Nanobody design against a Sphingomonas response regulator

The site on this Sphingomonas response regulator poses a mixed chemical problem. Its helices expose methionines and other nonpolar side chains among hydroxyl groups, while the adjoining loops carry both acidic and basic residues. A binder has to cover the greasy parts while compensating any polar group that it cuts off from water.

Target sequence: MTVPIRILVVDDSMTIRAMLETVFAREPGVKVVGVASSAEEAERMIDQFRPSVVTVDIAMPGMDGLALLDRLVAEGQTHVVMLSSHTESAIESLGRGAVGFFDKRRILSDAKGLVQLIRRAARGSIARNPILS

Starting nanobody: QVQLQESGGGLVQAGGSLRLSCAASGRIGSDYDMGWFRQAPGKEREFVAAVDVSDGSTYNADSVKGRFTISRDNAKNTVSLQMNSLKPEDTAVYYCAANDFDPRSGKSRDYWGQGTQVTVSS

Structure prediction before any mutation:
């Protein structure tokens, strides 16, 4: 049985969300199950769709993506890949428990790298964040 | 301040063609993607096509694949959408969009044109 990797996309930019959807729509075994424009919307959709991977924009209005990352890591039910054009955020994101970081300026130009990162992130769910990881 | 101005919309019979253009002015940098969205009455705005700033790769929505071609002219700072084999379902306001990244904060910002009407009659 081939179960697709279920992705929730969280970004306040309609153009970024559309580009991510387009990249993932072309990939077998990956399915975008929702797109959210805010952390509040994302949390409702995570409860509803139970995605295995969530892509989270670090710099969202109203609630930064690092706060959402912290909550999702504490829940331990999904893997988080952070997106940002500010690459200095990578170390902090990974240190807080993100399983990946991607430069969102490269979504189209490195679409293959992004998809590979998503596939690795989904397999990282195997090591389901025990409290001591 | 970035401004996007669409042109080329109009009325066309089904099966016909139109070419839309979008000119960007202001302080839009070289680190932005450009694309087209459309919105039919009573529907949400939907993605049509985009072109990557770095290598010129293009992406199209499935509903227009094979019929619409996006291209970019860096010398004129414009993006165009060639629309062939038009169907009544393509009737919508077409919006040019750009996503520009603020290198200081890592935030991105969408810019939208005012839209141009495309009407495809049967």
């Amino acid at each position: 049985m081939t179960v697709p990797i279920r992705i929730l996309v969280v970004d306040d930019s309609m153009t970024i969300r559309a580009m991510l959807e387009t990249v993932f729509a072309r990939e077998p075994g990956v399915k975008v199950v929702g797109v959210a424009s805010s952390a509040e919307e994302a949390e409702r959709m995570i409860d509803q769709f139970r995605p295995s991977v969530v892509t989270v924009d670090i710099a969202m209005p109203g609630m930064d993506g690092l706060a959402l990352l912290d909550r999702l890591v504490a829940e331990g039910q999904t893997h988080v890949v952070m997106l940002s054009s500010h690459t200095e955020s990578a170390i902090e994101s990974l240190g807080r428990g993100a399983v990946g970081f991607f430069d969102k300026r490269r979504i189209l130009s490195d679409a293959k790298g992004l998809v590979q990162l998503i596939r690795r992130a989904a397999r990282g769910s195997i090591a389901r964040n025990p409290i001591l990881s | 301040q970035v401004q996007l101005q669409e042109s080329g919309g109009g009325l066309v019979q089904a099966g016909g063609s139109l070419r839309l253009s979008c000119a960007a002015s202001g302080r839009i940098g070289s680190d932005y993607d450009m694309g087209w969205f459309r919105q039919a009455p009573g529907k949400e705005r939907e993605f049509v096509a985009a072109v990557d700033v770095s290598d010129g790769s293009t992406y199209n929505a499935d509903s227009v694949k094979g019929r619409f071609t996006i291209s970019r002219d860096n010398a004129k700072n414009t993006v165009s959408l060639q629309m062939n084999s038009l169907k009544p379902e393509d009737t919508a306001v077409y919006y040019c969009a750009a996503n520009d990244f603020d290198p200081r904060s890592g935030k991105s910002r969408d810019y939208w044109g005012q839209g141009t009407q495309v009407t495809v009659s049967s």

All structures and effects described here are computed, and none has been confirmed by experiment. Each candidate is built on the current lead and compared with it, beginning with the starting nanobody.

Candidate 1. With A to Q at position 97 and D to S at position 110, predicted recognition of the target is far poorer than in the current lead. Both positions are in CDR3. Binder A97 only grazes target T15, whereas D110 hydrogen-bonds to target S13, T15 and the backbone of M14. The candidate cannot be placed reliably on the target. Losing the carboxylate is a plausible cause, although the replacements are not tested separately.

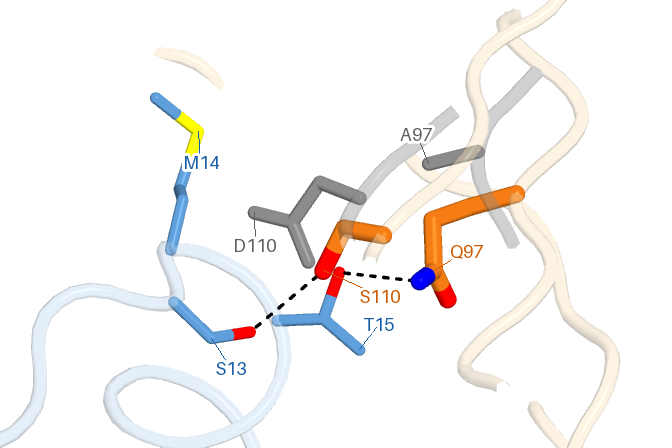
D to S at 110 and A to Q at 97, with old side chains gray, new ones orange, and target S13, M14 and T15 blue. Only one of the repeated predictions is pictured each time, with dashes for its possible hydrogen bonds; the text follows the consensus of the predictions, so the two can differ.

Candidate 2. Once G to Y at position 106 and D to Y at position 110 are made, the binder is expected to grip the target far more loosely. In the lead, the backbone of CDR3 residue G106 hydrogen-bonds to target S85. No dependable complex emerges for the candidate, so crowding by either ring and loss of the D110 hydrogen bonds all remain possible explanations.

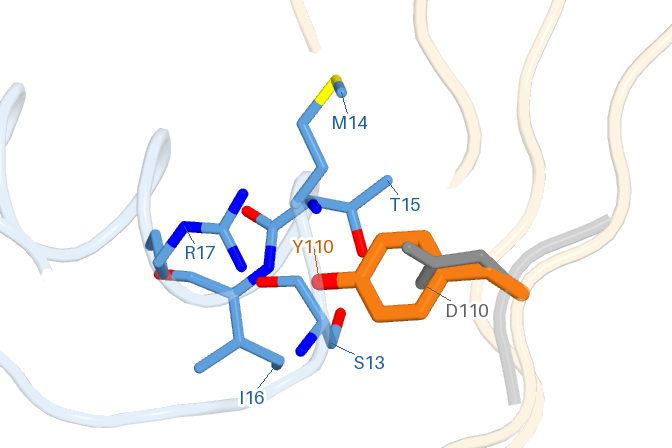
D to Y at 110, overlaid on the earlier pose, beside target S13 through R17.

Candidate 3. For K to R at position 107, the computed effect on binding is favorable. This CDR3 side chain shifts from resting against target A59 to lying against P61. The broad, flat guanidinium group may suit that loop better than the amine of lysine. R107 is carried forward.

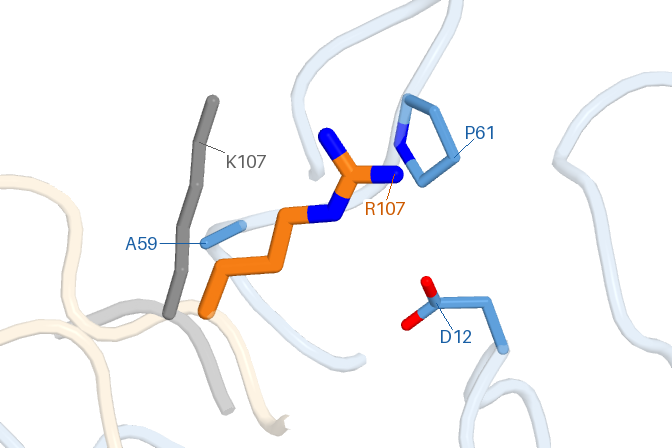
K to R at 107, with target D12, A59 and P61.

Candidate 4. With S to T at position 108, the binder's modelled hold on the target is stronger. The CDR3 hydroxyl keeps its hydrogen bond to target K104, and threonine also meets target S13 and I16, suggesting that its methyl group fills spare room. The backbone of binder G106 gains a bond to K104, while binder D33 leaves target M19. T108 joins the current lead.

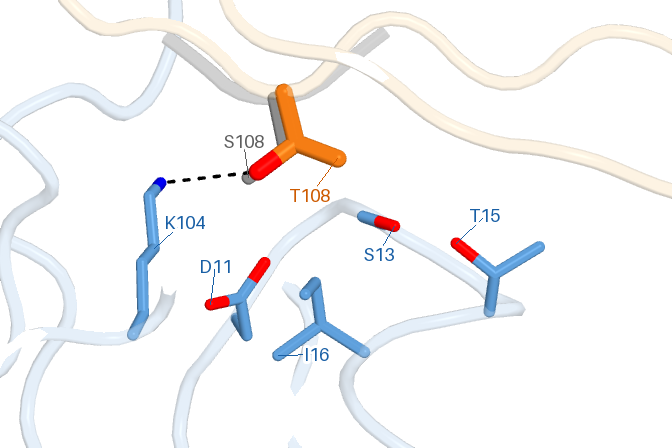
S to T at 108, with target S13, I16 and K104 among its neighbors.

Candidate 5. On changing A to H at position 98, predicted binding stays put. This CDR3 alanine scarcely reaches target T15, and histidine finds no lasting partner, so there appears to be little to gain or lose. The lead keeps A98.

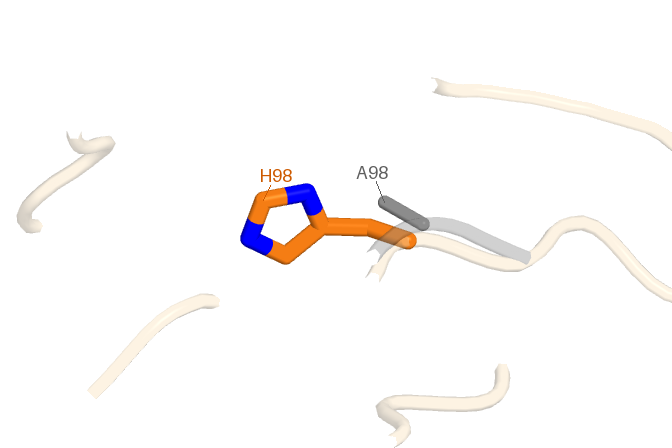
A to H at 98, with no target residue near enough to draw.

Candidate 6. The replacement here is S to Y at position 54, and computed binding holds at about the same level. The CDR2 serine lies at the edge of target S109, while tyrosine leans against target R105. The new contact brings no evident benefit, and S54 stays.

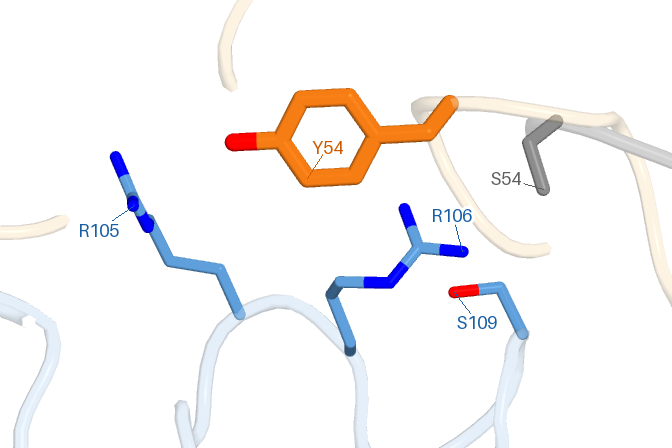
S to Y at 54, with target R105, R106 and S109.

Candidate 7. With D to N at position 52 and D to E at position 100, predicted recognition improves over the current lead. In CDR2, D52 sits against target L108 and S109, whereas N52 only brushes R105 and L108. Neither acid at CDR3 position 100 keeps a target contact. Elsewhere, binder D31 gains a salt bridge to target R105 and binder F47 meets target M19, while binder F37 and Y59 give up some contacts. The gain may come from this resettling and cannot be assigned to either replacement. Both are carried forward.

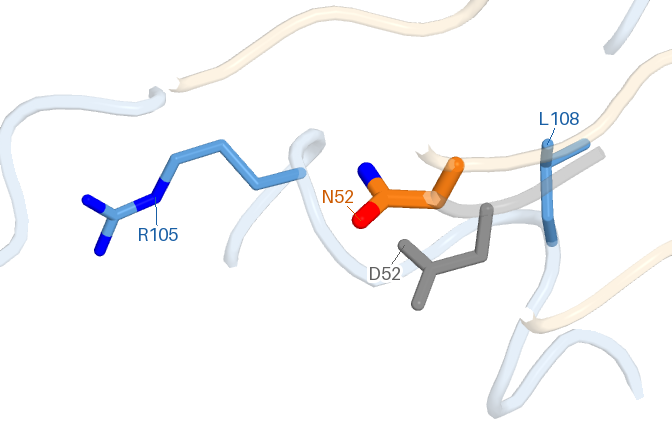
D to N at 52, with the old binder overlaid on the new pose, beside target R105 and L108.

Candidate 8. Once D to R at position 33 and D to R at position 110 are made, the expected grip is far looser. In the lead, CDR1 residue D33 touches target L108, and D110 bonds to target S13, T15 and the backbone of M14 and T15. The candidate has no trustworthy bound arrangement. Arginine cannot accept hydrogen bonds as aspartate does, and added positive charge probably sits badly near the target's basic loop.

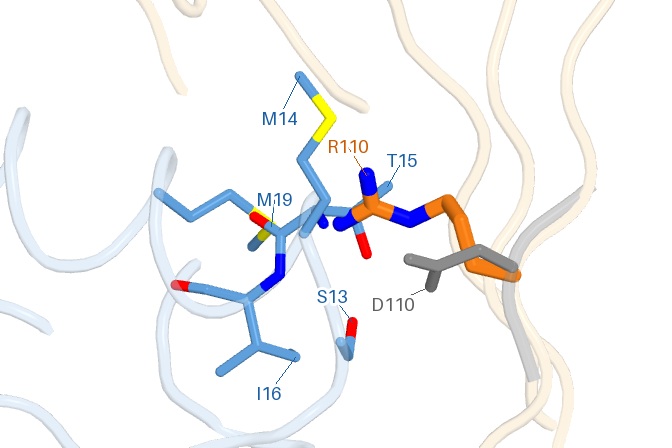
D to R at 110, overlaid on the earlier pose, near target S13 through I16 and M19.

Candidate 9. For S to N at position 57 and D to F at position 110, the computed effect is strongly unfavorable. CDR2 residue S57 lies against target L108 and S109 in the lead, but the candidate's position is too uncertain to assign new contacts. Phenylalanine cannot reproduce the hydrogen bonds of D110, which is the likelier problem, though N57 may contribute.

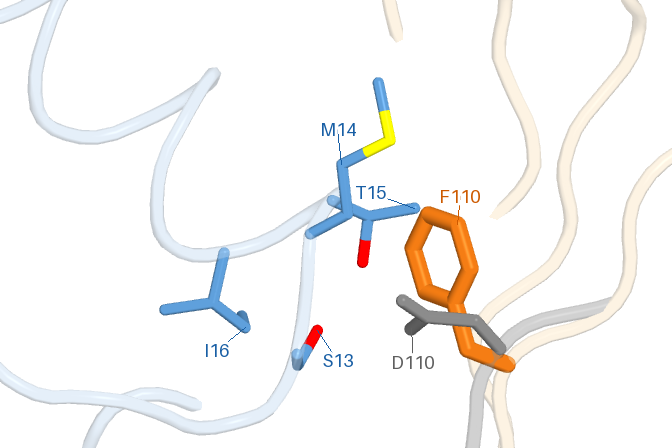
D to F at 110, overlaid on the earlier pose, with target S13 through I16.

Candidate 10. With N to L at position 99, the modelled hold is much weaker. The CDR3 asparagine hydrogen-bonds to target T15. Leucine, similar in size, nestles against target T15, I16 and M19 but cannot make that bond. Other losses include the salt bridge from binder R107 to target D12. Extra nonpolar contact apparently does not compensate for the amide, and N99 stays.

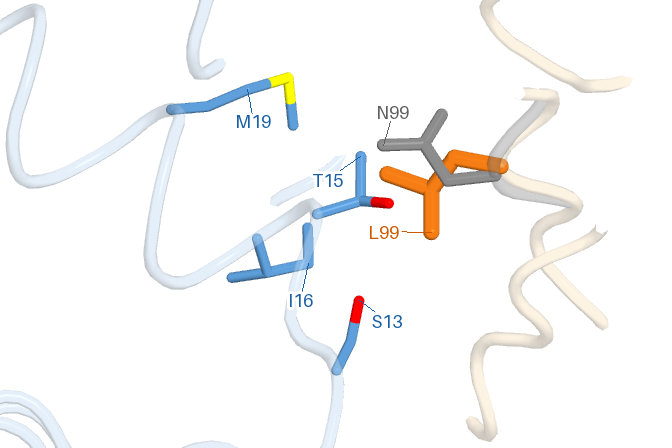
N to L at 99, with target S13, T15, I16 and M19.

Candidate 11. On changing V to F at position 51, predicted binding goes down. The CDR2 valine makes marginal contact with target L108, and phenylalanine makes none that persists. Binder D33, F47 and S57 lose touch with target L108, A18 and S109, respectively, although binder Y59 regains target T22. The larger ring may act indirectly by displacing its neighbors. V51 is retained.

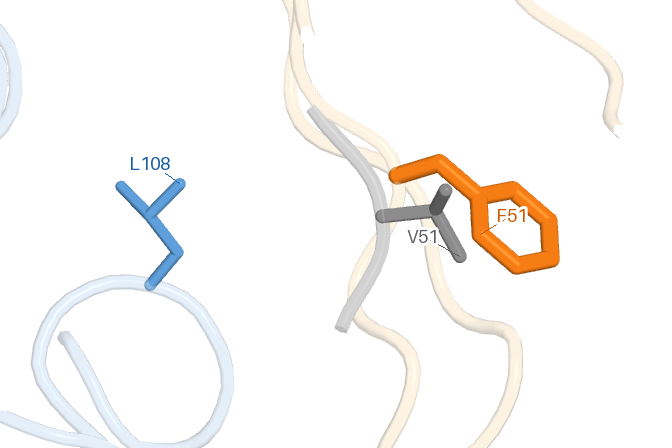
V to F at 51, with target L108.

Candidate 12. The replacements here are A to V at position 97 and T to D at position 108, and computed binding improves. Valine, like alanine, only skims target T15. D108 gives up threonine's packing against target S13 and I16, but hydrogen-bonds to S85 and forms salt bridges with K104 and R105. Binder D33 also pairs with R105, while binder D31 switches its salt bridge to target R106. Charge matching is a plausible explanation, though neither replacement is isolated. Both enter the current lead.

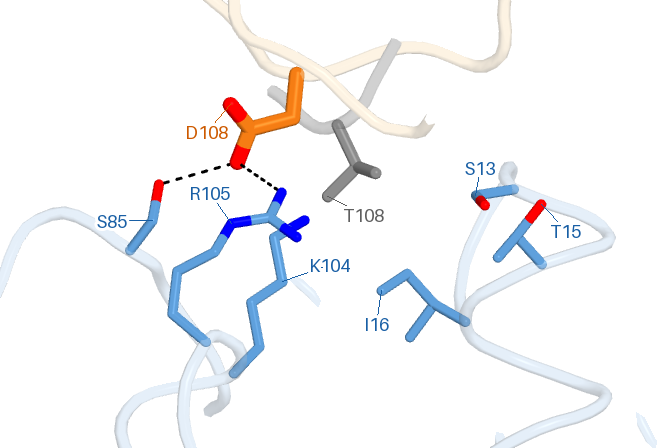
T to D at 108, with target S13, I16, S85, K104 and R105.

Candidate 13. With N to Q at position 52, predicted recognition is poorer than in the current lead. N52 by now hydrogen-bonds to the backbone of target R105. The longer glutamine also reaches the backbone of target K104, I107, L108 and S109, but binder D31 loses its salt bridge to target R106 and binder D33 leaves target M19. The added bonds may cost more in neighboring contacts than they return. N52 stays.

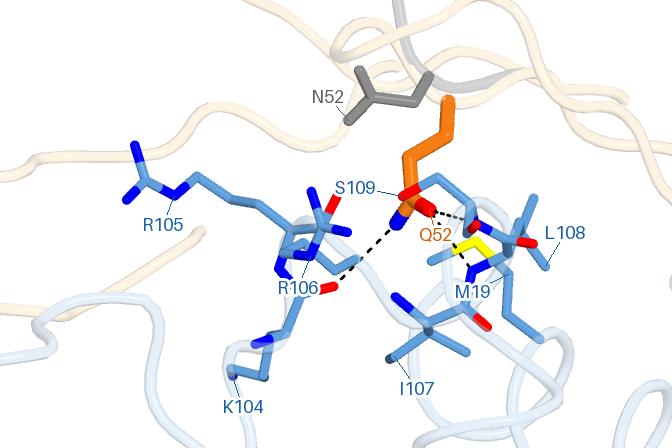
N to Q at 52, with target M19 and K104 through S109.

Candidate 14. Once D to A at position 33 and S to Y at position 57 are made, the binder is expected to grip far more loosely. Alanine forfeits the salt bridge to target R105 and the contact with M19, while tyrosine covers target L108 and S109 as serine does. Binder D31 and D55 lose their pairing with target R106, with D31 turning to R105, and binder D108 approaches the like charge of target D11. A disturbed charge network may be responsible, with either replacement contributing.

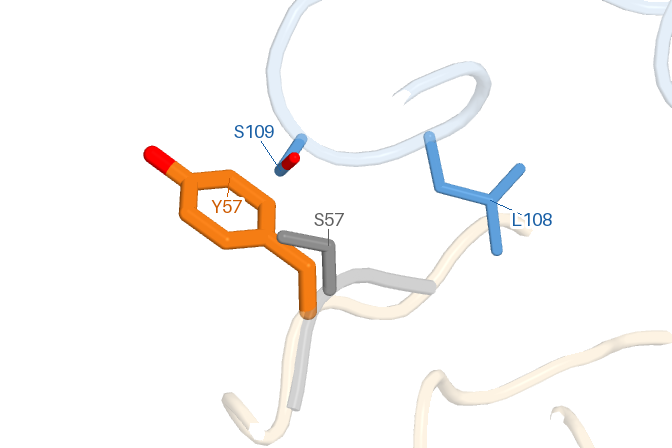
S to Y at 57, with target L108 and S109.

Candidate 15. For S to I at position 54 and D to K at position 110, the computed effect is strongly unfavorable. Binder S54 hardly reaches target R106, whereas D110 is bonded to target S13 through T15. The candidate yields no credible placement. Lysine would offer a positive charge to backbone amides that suit an anion, which could explain the loss. Neither replacement is kept.

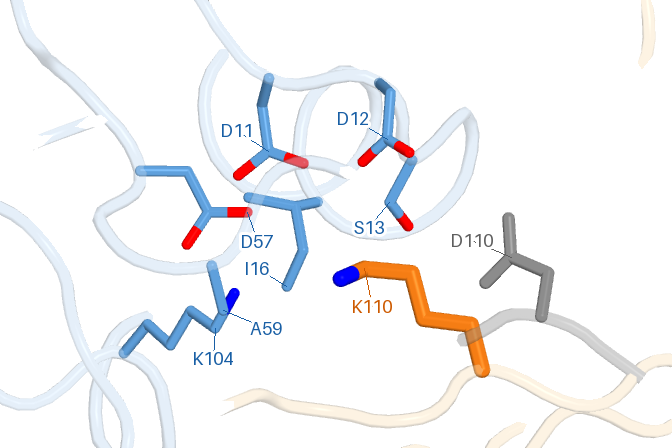
D to K at 110, with target D11, D12, S13, D57 and K104 among the residues drawn.

The best design overall is candidate 12, which has a confidently modelled interface and is predicted to bind far better than the start. It carries the new residues N52, V97, E100, R107 and D108.

Final sequence: QVQLQESGGGLVQAGGSLRLSCAASGRIGSDYDMGWFRQAPGKEREFVAAVNVSDGSTYNADSVKGRFTISRDNAKNTVSLQMNSLKPEDTAVYYCVANEFDPRSGRDRDYWGQGTQVTVSS

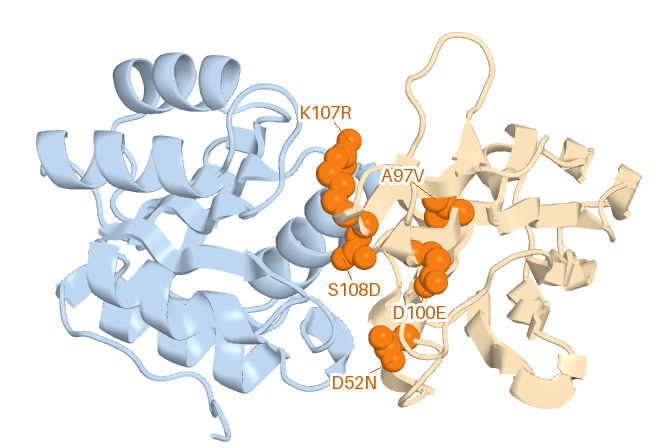
The whole final complex, with the target pale blue, the binder pale orange, and side chains that differ from the start as orange spheres.

The predictions favor short polar side chains at the start of the target helix around S13 to T15. Binder D110 appears to cap that helix, with the amide of N99 bonding alongside it. Every candidate lacking D110 fares far worse, although each also carries another replacement.

Opposite target K104 to R106, the favored design places acids at binder positions 31, 33, 55 and 108, with asparagine at 52. Arginine at 107 faces target D12 and A59. Binder F37, F47, Y59 and W112 cover the helical surface from target M14 to R26 with aromatic rings, though no candidate tests them.

The predictions argue against removing the acid at 110, putting leucine at 99, enlarging 51 to phenylalanine or lengthening the amide at 52 and, less certainly, against removing the acid at 33. Added bulk at 54 or 98 brings no predicted gain when tried alone. Matching charges and keeping the existing hydrogen bonds appear to matter more here than simply adding contacts.